User: What chemical problem does this site pose? The target is an ArsR family transcriptional regulator from Aeromicrobium, possibly a single domain, and the binder is an antibody Fv.

Target: MELDDAILHALADGGREPQLVAEAVGAPLDDVRARLSILEAAGAVVSVELPSQPPRQQYRLTASAD

Starting binder: VH: QVQLKQSGAELVRPGASVKLSCKASGYTFTFNIANWLKKRPGQGLEWIARIYVNYGLAYYNENFKDKATLTAEKSSSNVYMQLSSLTSEDSAVYFCARRDKDDDDEEGSEYDVWGTGTTVTVSS VL: DIVMTQSQKFMSTSGGDRVSITCKTSQNVHNLLAWFQQKPGQSPKLLIYSASTRATGVSDRFTGSGSGTEFIFTISYAQSEDLADYFCHQSFKVLKTFGAGTKLELK

Structure prediction before any mutation:
């Protein structure tokens, strides 16, 4: 399974911070961050800043398109 | 209210293939993701695979990658699972299930909409 | 694979008592643990998700607790309609796994 596909399936269960995505798919955090950036640029995921201290970034699947 | 209608019971011979269907009705799901699961008497439920209907992208449990193939038909709101090379171990009830909730900030939201199941019996 | 262990296969109730079912996971699943109910001939029904959140329309008699690798599902006072199979499910890993179930029986 390609890393991008695994990331998308991990996010199908709800939005996650990059560390938790990496843990869920069993891949290095740096690799996951790089793919998340590419998937976001392609419109497959979106990032949301969580209200925490310090602020944390969560990724989610983009809501389904028509 | 969202409903998942599954195809009817199947009685098949060893070595054959069968194609099960699951049709969604009601509101369009936000993520449009369907899951297939297997239940045998006396055993726990097993997750087989899921498919993102909009992309046709499927992810398989390794134990089922040579057994099951998921496809989707966007125009009819159907998801299919083909089971190949059937043996008695494939005799089971097969469920389709989907996530109904749109709220992504509720982590772990899962199969809250289920089909009624399709019984497959592989007779020797 | 994350192994989900429900140590009690059967539990009995005389009605009105408190029932607790445990689920242990072989790896940390954080709070991504759900509980399902299944009655004979029926589809599974989601009761609890995210370890402790009740699904819509689920009685407040059903509660869940725990995190990480140890989780507890509790029925505060068991009724005859609660006779069913109960199983845990983890959705943390992409490969989803289920416990083998605990059957609640009436004496």
């Amino acid at each position: 399974m390609e890393l991008d596909d695994a990331i998308l399936h991990a996010l199908a269960d709800g939005g996650r911070e990059p560390q938790l995505v990496a843990e869920a798919v069993g891949a290095p955090l740096d690799d996951v961050r790089a793919r998340l950036s590419i998937l976001e640029a392609a419109g497959a995921v979106v990032s949301v800043e969580l209200p925490s201290q310090p602020p944390r970034q969560q990724y989610r699947l983009t809501a389904s398109a028509d | 209210q969202v409903q998942l209608k599954q195809s009817g019971a199947e009685l098949v011979r060893p070595g054959a293939s069968v194609k099960l269907s699951c049709k969604a009705s009601g509101y369009t799901f936000t993520f449009n993701i369907a899951n297939w699961l297997k239940k045998r008497p006396g055993q726990g439920l097993e997750w087989i695979a899921r498919i993102y209907v909009n992309y046709g992208l499927a992810y398989y449990n390794e134990n089922f990658k040579d057994k099951a193939t998921l496809t989707a038909e966007k125009s009819s709101s159907n998801v299919y699972m083909q089971l190949s090379s059937l043996t008695s171990e494939d005799s089971a009830v097969y469920f389709c299930a989907r996530r109904d909730k749109d709220d992504d900030d509720e982590e772990g939201s899962e199969y809250d909409v289920w089909g009624t199941g399709t019984t497959v019996t592989v007779s020797s | 694979d994350i192994v989900m262990t429900q140590s009690q296969k059967f539990m009995s109730t005389s009605g009105g008592d408190r029932v607790s079912i445990t689920c242990k996971t072989s790896q940390n699943v954080h709070n991504l643990l759900a509980w399902f109910q299944q009655k004979p001939g029926q589809s599974p029904k989601l009761l609890i998700y995210s370890a402790s959140t009740r699904a819509t329309g689920v009685s407040d008699r059903f509660t869940g607790s725990g995190s990480g690798t140890e989780f507890i599902f509790t029925i505060s006072y068991a009724q005859s309609e609660d006779l069913a199979d109960y199983f845990c499910h983890q959705s943390f890993k992409v490969l989803k796994t289920f416990g083998a179930g605990t059957k609640l029986e009436l004496k």

Model: The site mixes alanines and leucines with both acidic and basic side chains, so a binder must cover nonpolar surface without burying unpaired charges. All structures and binding outcomes here are computational estimates, not measurements. Numbering is sequential along each chain; antibody residues are marked heavy or light, and all others belong to the target.

User: What about heavy Phe29 to Ser, heavy Asn54 to Arg and light Val94 to Ala together? Both heavy residues graze Ser64, and the valine rests against His9 and Ala10.

Model: The design ranks worse and is dropped. No reliable pose emerges, so the cause cannot be traced to any one mutation.

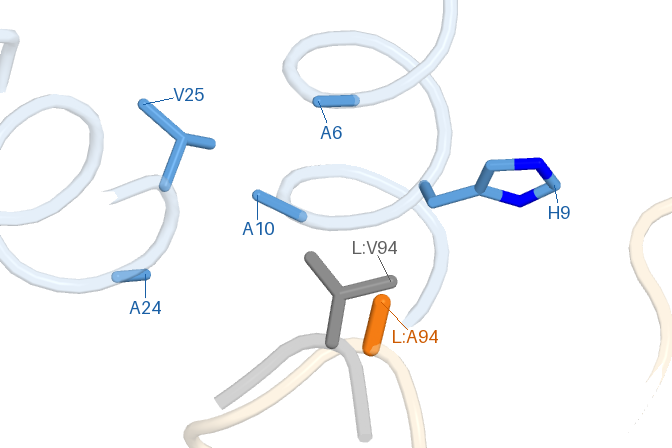
Light Val94 to Ala near His9 and Ala10, with the old side chain gray, the new one orange and target residues blue. Dashes in these pictures mark polar contacts in a single prediction; the text counts only contacts that most of the models share.

User: And heavy Ala58 to Pro? The alanine brushes Met1 and His9.

Model: This is expected to help, making it the best design so far. Proline only skims His9, but heavy Arg50 gains a hydrogen bond to that histidine, and light Val94 a backbone one with Ala24. Proline may steady the backbone that presents its neighbors.

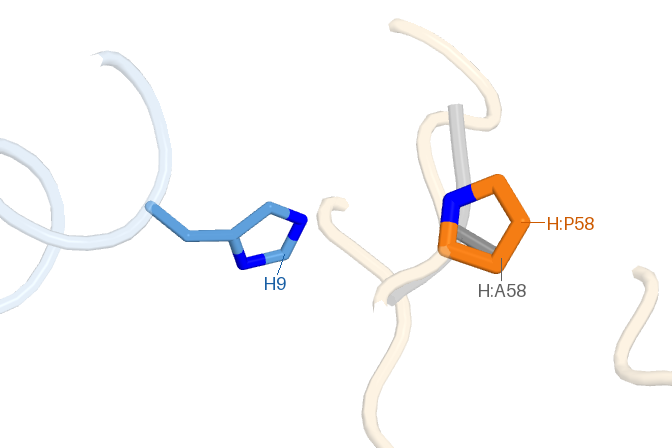
Heavy Ala58 to Pro near His9.

User: Light Val94 now meets His9, Ala10 and the Ala24 backbone. What if it becomes Ser?

Model: That comes out behind in the prediction, so valine stays. Serine only grazes Ala6, His9 and Ala10, and the Ala24 backbone bond disappears. It is probably too small and polar for this patch.

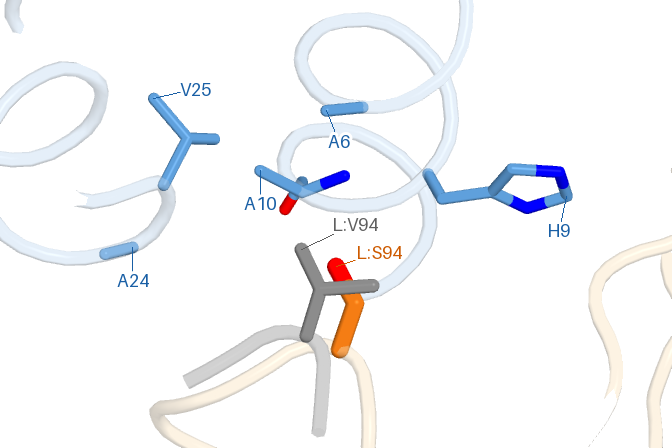
Light Val94 to Ser among Ala6, His9, Ala10 and Ala24.

User: How about light Phe92 to Asp? The ring lies against Arg16, Glu23 and Ala24, and its backbone hydrogen-bonds to Arg16.

Model: The mutation is predicted to be harmful and is discarded. Only the backbone bond survives. Aspartate gives up the ring's broad surface and may also be repelled by Glu23.

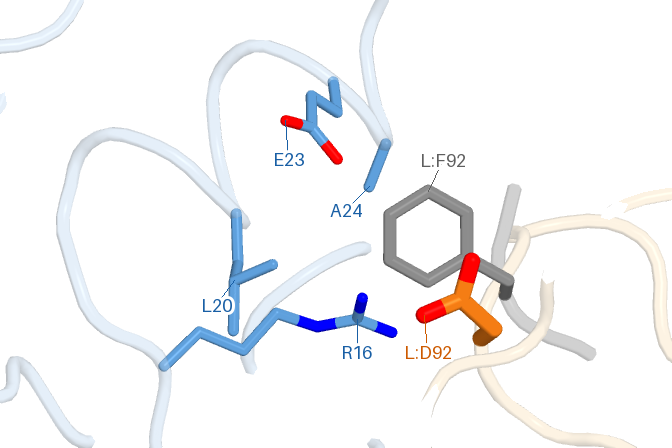
Light Phe92 to Asp near Arg16, Glu23 and Ala24.

User: Heavy Asp103, in CDR-H3, has no lasting target contact. What does Pro do there?

Model: It ranks better and is carried forward. Proline settles against Asp13 and Gly14, while heavy Asp104 gains a hydrogen bond to the Gly15 backbone. Stiffening the loop and removing a negative charge near Asp13 could both contribute.

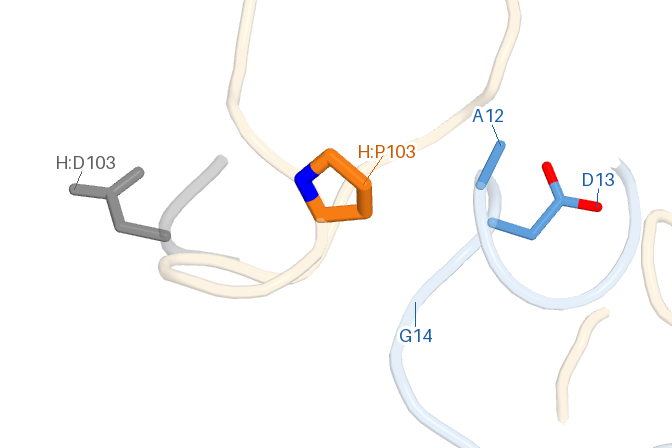
Heavy Asp103 to Pro near Asp13 and Gly14, with the old binder laid onto the new pose.

User: Consider heavy Ile33 to Gly, heavy Tyr55 to Asp and heavy Pro58 to Ile. The originals lightly touch Ala12, Leu61 and His9, respectively.

Model: This design ranks far worse and is dropped. The pose shifts, neither the glycine nor the new isoleucine holds a contact, and heavy Leu57 loses Leu8 and His9. Heavy Asp55 lands near Asp66, a plausible repulsion, though the three effects cannot be separated.

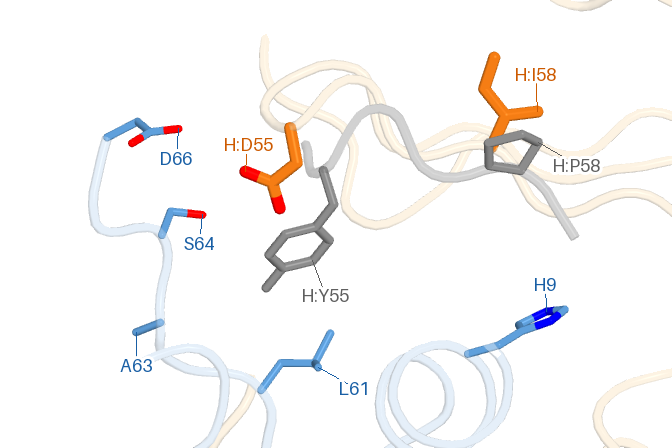
Heavy Tyr55 to Asp and heavy Pro58 to Ile, with His9, Leu61 and Asp66.

User: What about light Val94 to Gln, at the position touching His9, Ala10 and Ala24?

Model: It is expected to hurt, so valine remains. Glutamine keeps His9 and Ala10, reaches Val25 and hydrogen-bonds to the Ala6 backbone. However, the Ala24 bond goes, heavy Tyr59 loses Ala6 and light Phe92 loses Leu20. Taken with serine, this suggests the spot suits a compact nonpolar side chain.

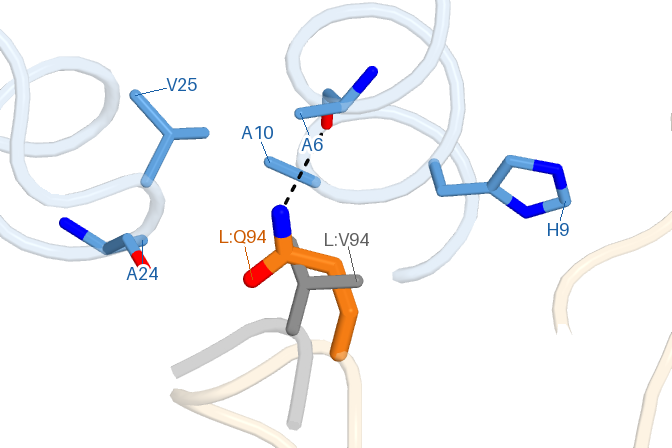
Light Val94 to Gln among Ala6, His9, Ala10 and Val25.

User: Heavy Tyr52 sits against Ala12. How does Leu fare?

Model: Leucine comes out ahead in the prediction and joins the best design so far. It contacts Leu8, His9 and Ala12, and heavy Phe31 gains Leu61 and Ala63, although light Val94 loses its Ala24 bond. A branched aliphatic side chain seems to fit this helix face more closely than a flat ring.

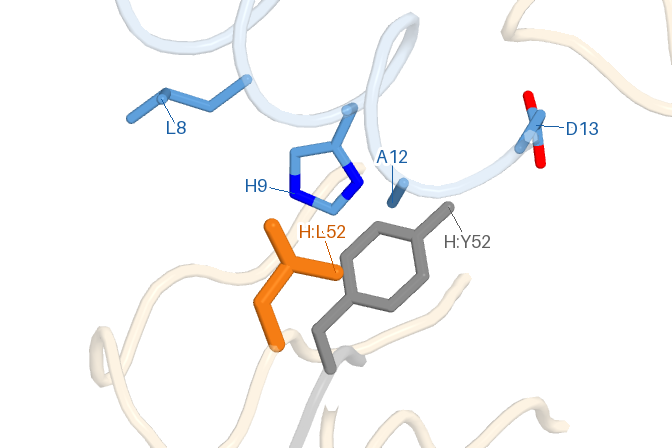
Heavy Tyr52 to Leu beside Leu8, His9 and Ala12.

User: Take heavy Phe29 to Asn, heavy Gly108 to Asn and heavy Glu110 to Lys. The phenylalanine has no stable contact, the glycine skims Asp13, and the glutamate sits near that same acid.

Model: The set is predicted to be harmless but no improvement, and is not kept. None of the new residues engages the target consistently. Removing the like-charge pairing brings no visible gain in this combination.

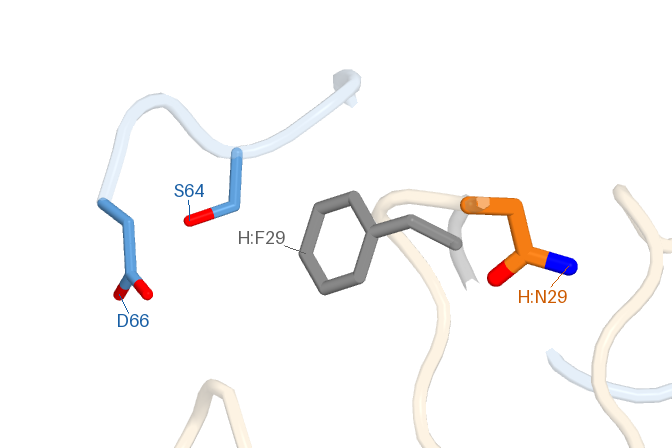
Heavy Phe29 to Asn, with Ser64 and Asp66.

User: And heavy Asp104 to Glu? The aspartate touches Arg60 and hydrogen-bonds to the Gly15 backbone.

Model: It ranks about the same, so aspartate stays. Glutamate keeps both contacts and adds a salt bridge with Arg60, but heavy Phe31 loses Ala63 and heavy Pro103 loses Ala12. These changes may cancel.

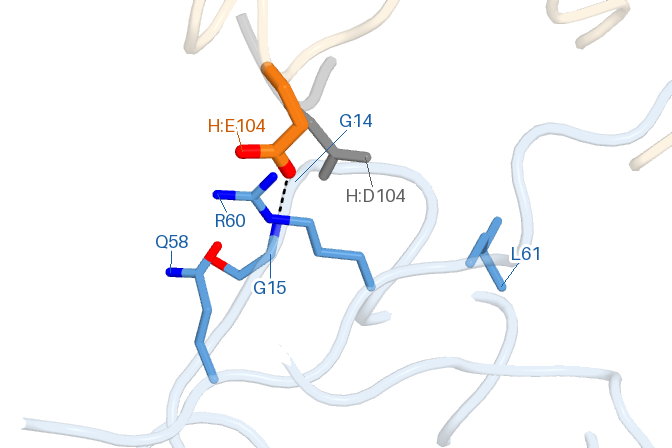
Heavy Asp104 to Glu near Gly15 and Arg60.

User: Heavy Asp105 makes no regular target contact. Does Ser change anything?

Model: The prediction comes out level, and the mutation is left out. Serine finds no partner either, which probably explains the indifference, though heavy Phe31 loses Leu61 and heavy Pro103 loses Ala12.

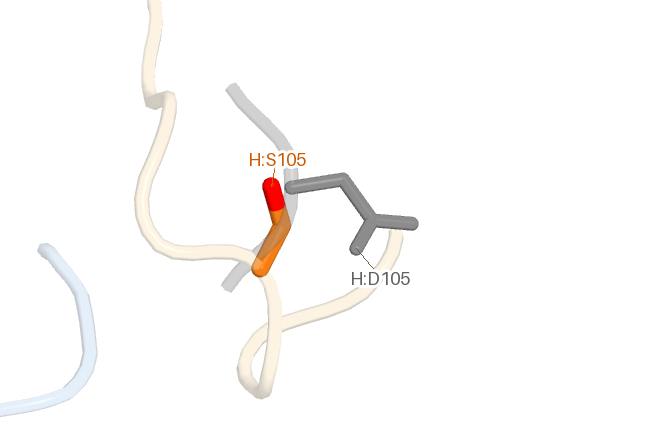
Heavy Asp105 to Ser, with no target residue close enough to draw.

User: What about heavy Leu52 to His, where leucine covers Leu8, His9 and Ala12?

Model: Histidine ranks worse, so leucine is retained. The new ring only brushes His9 and Leu61. Like tyrosine, it is flat and carries a polar group, apparently a poorer match for this largely nonpolar surface.

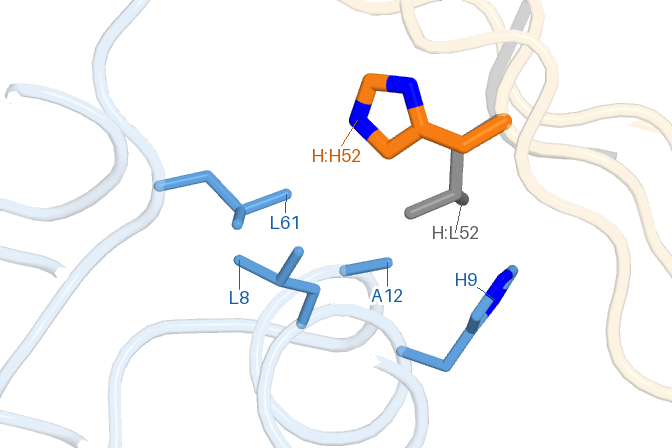
Heavy Leu52 to His near Leu8, His9, Ala12 and Leu61.

User: Suppose heavy Lys101 becomes Arg, light Leu32 becomes Tyr and light Leu95 becomes Gln. Only light Leu32 reaches the target, grazing Arg16.

Model: Together they are predicted to be helpful, and all three are carried forward. Light Tyr32 lies against Arg16, while the other two still have no lasting contact. Heavy Tyr55 also gains a hydrogen bond to the Thr62 backbone. Aromatic rings pair well with arginine, making light Tyr32 a plausible contributor, but no design isolates it.

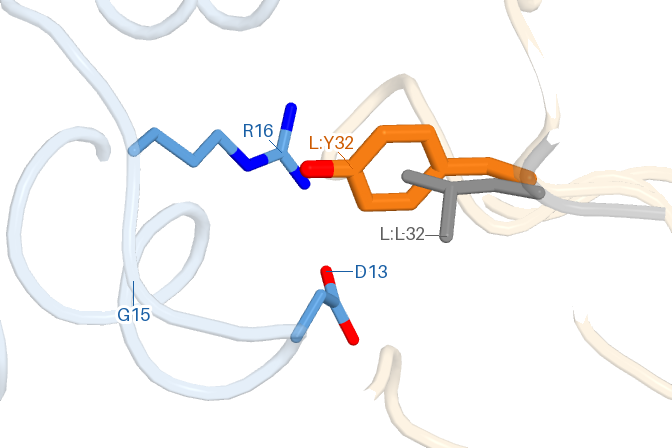
Light Leu32 to Tyr near Asp13, Gly15 and Arg16.

User: Light Lys96 forms a salt bridge with Asp13. What happens with Arg?

Model: That is expected to hurt, and lysine stays. The bridge persists and heavy Pro103 gains contact with Asp13, but light His30 no longer nestles against Glu23. Arginine's bulk might disturb the fit, though the contacts give no clear explanation.

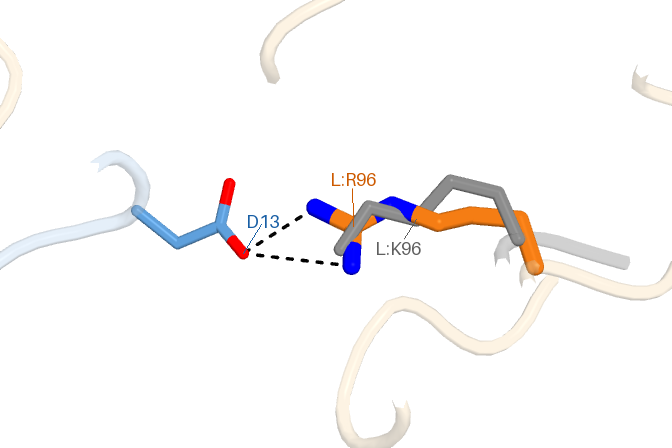
Light Lys96 to Arg beside Asp13.

User: On this background, what about heavy Asp105 to Ser? The aspartate still lacks a partner.

Model: Again it ranks about the same and is not adopted. Serine brushes Arg60, light Tyr32 gains a hydrogen bond to Arg16, and heavy Tyr55 loses its Thr62 bond. The position seems peripheral.

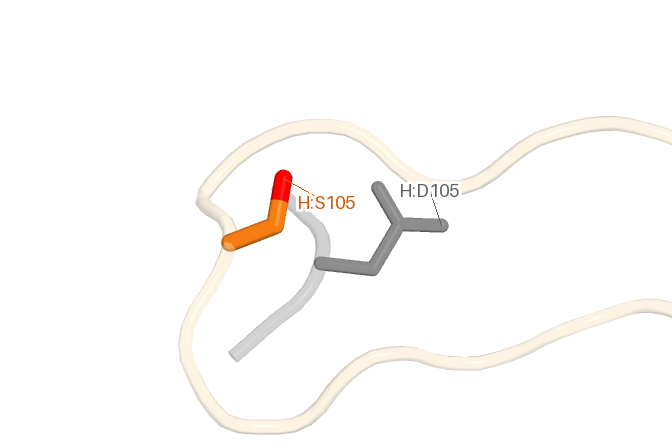
Heavy Asp105 to Ser, with no target residue within drawing range.

User: Consider heavy Tyr55 to Phe, light Ser91 to Pro and light Phe92 to Leu. The tyrosine touches Leu8, Ala44, Leu61 and Ala65 and hydrogen-bonds to the Ala44 and Thr62 backbones. Both light residues bond to Arg16 through their backbones, and light Phe92 covers Leu20, Glu23 and Ala24.

Model: The trio is predicted to be harmless, without a gain, and is set aside. Heavy Phe55 loses the hydrogen bonds but keeps the nonpolar contacts and adds Ser64. Both Arg16 bonds survive, presumably because they need only backbone atoms. Light Leu92 otherwise keeps just Glu23, while light Tyr32 moves from Arg16 to Leu20, perhaps compensating.

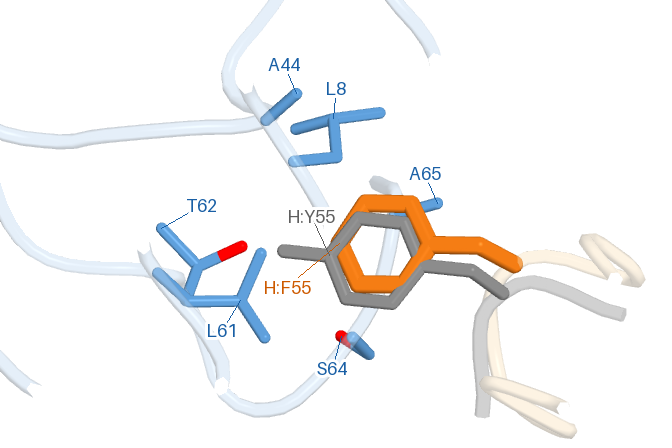
Heavy Tyr55 to Phe among Leu8, Ala44, Leu61, Thr62 and Ala65.

User: And light Phe92 to Tyr alone, from those same contacts with Arg16, Leu20, Glu23 and Ala24?

Model: It comes out behind in the prediction, so phenylalanine remains. Tyrosine keeps the Arg16 bond and hydrogen-bonds to Glu23, but leaves Leu20 and Ala24, while light His30 loses Glu23 altogether. The hydroxyl may simply displace an existing partner at the cost of nonpolar contact.

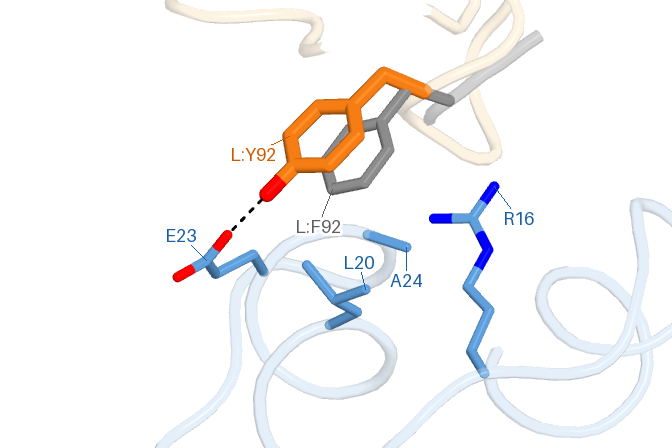
Light Phe92 to Tyr near Arg16, Leu20, Glu23 and Ala24.

User: Heavy Asp104 now only skims Arg60. What does Glu do here?

Model: It ranks about the same and is not kept. Glutamate reaches Arg60 and forms a salt bridge, yet again without predicted benefit. Competition from water may make this pairing worth little.

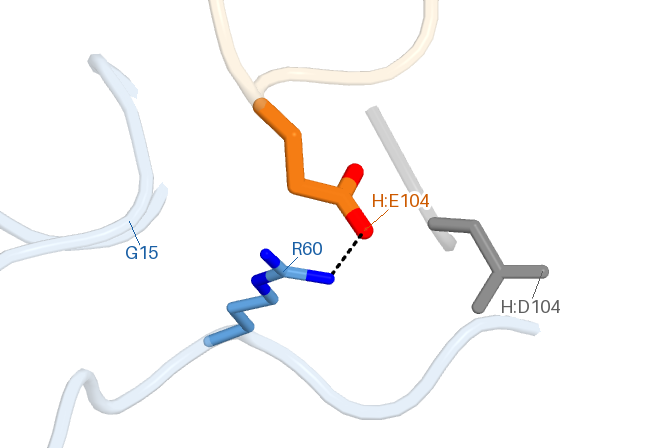
Heavy Asp104 to Glu near Gly15 and Arg60, with the old binder laid onto the new pose.

User: Which design is best overall?

Model: The one carrying heavy Leu52, Pro58, Arg101 and Pro103 with light Tyr32 and Gln95. It ranks far better than the start, with a confidently predicted interface.

Final binder: VH: QVQLKQSGAELVRPGASVKLSCKASGYTFTFNIANWLKKRPGQGLEWIARILVNYGLPYYNENFKDKATLTAEKSSSNVYMQLSSLTSEDSAVYFCARRDRDPDDEEGSEYDVWGTGTTVTVSS VL: DIVMTQSQKFMSTSGGDRVSITCKTSQNVHNYLAWFQQKPGQSPKLLIYSASTRATGVSDRFTGSGSGTEFIFTISYAQSEDLADYFCHQSFKVQKTFGAGTKLELK

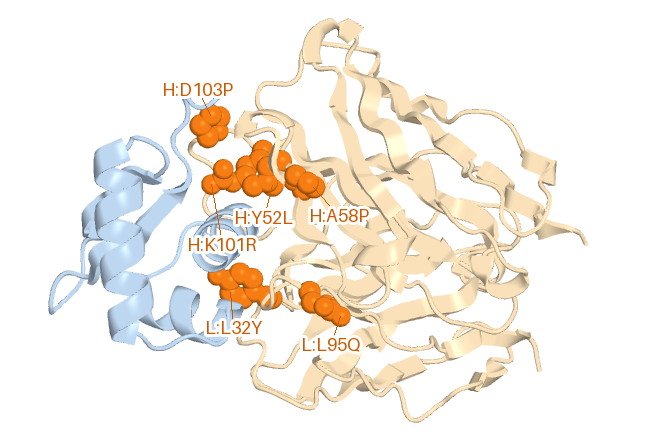
The whole final complex, with the target pale blue, the binder pale orange and side chains that differ from the start as orange spheres.

User: So what does this target want from a binder?

Model: The predictions favor nonpolar cover for the helix bearing Leu8, His9, Ala10 and Ala12: leucine at heavy 52 and valine at light 94, supported by heavy Leu57 and Tyr59. An aromatic ring at heavy 55 spans Leu8 and Leu61, and light Phe92 covers Leu20 and Ala24. Prolines at heavy 58 and 103 are favored too, perhaps for shaping the backbone, since neither is a main contact in the final model.

Around these, heavy Arg50 and light Lys96 pair with Asp13, light His30 bonds to Glu23, and Arg16 meets light Tyr32 and the backbone of light 91 and 92.

The predictions argue against polar replacements at light 92 and 94, tyrosine or histidine at heavy 52, and arginine at light 96. An added hydrogen bond or salt bridge is no assurance of a predicted gain, especially when it costs close nonpolar contact.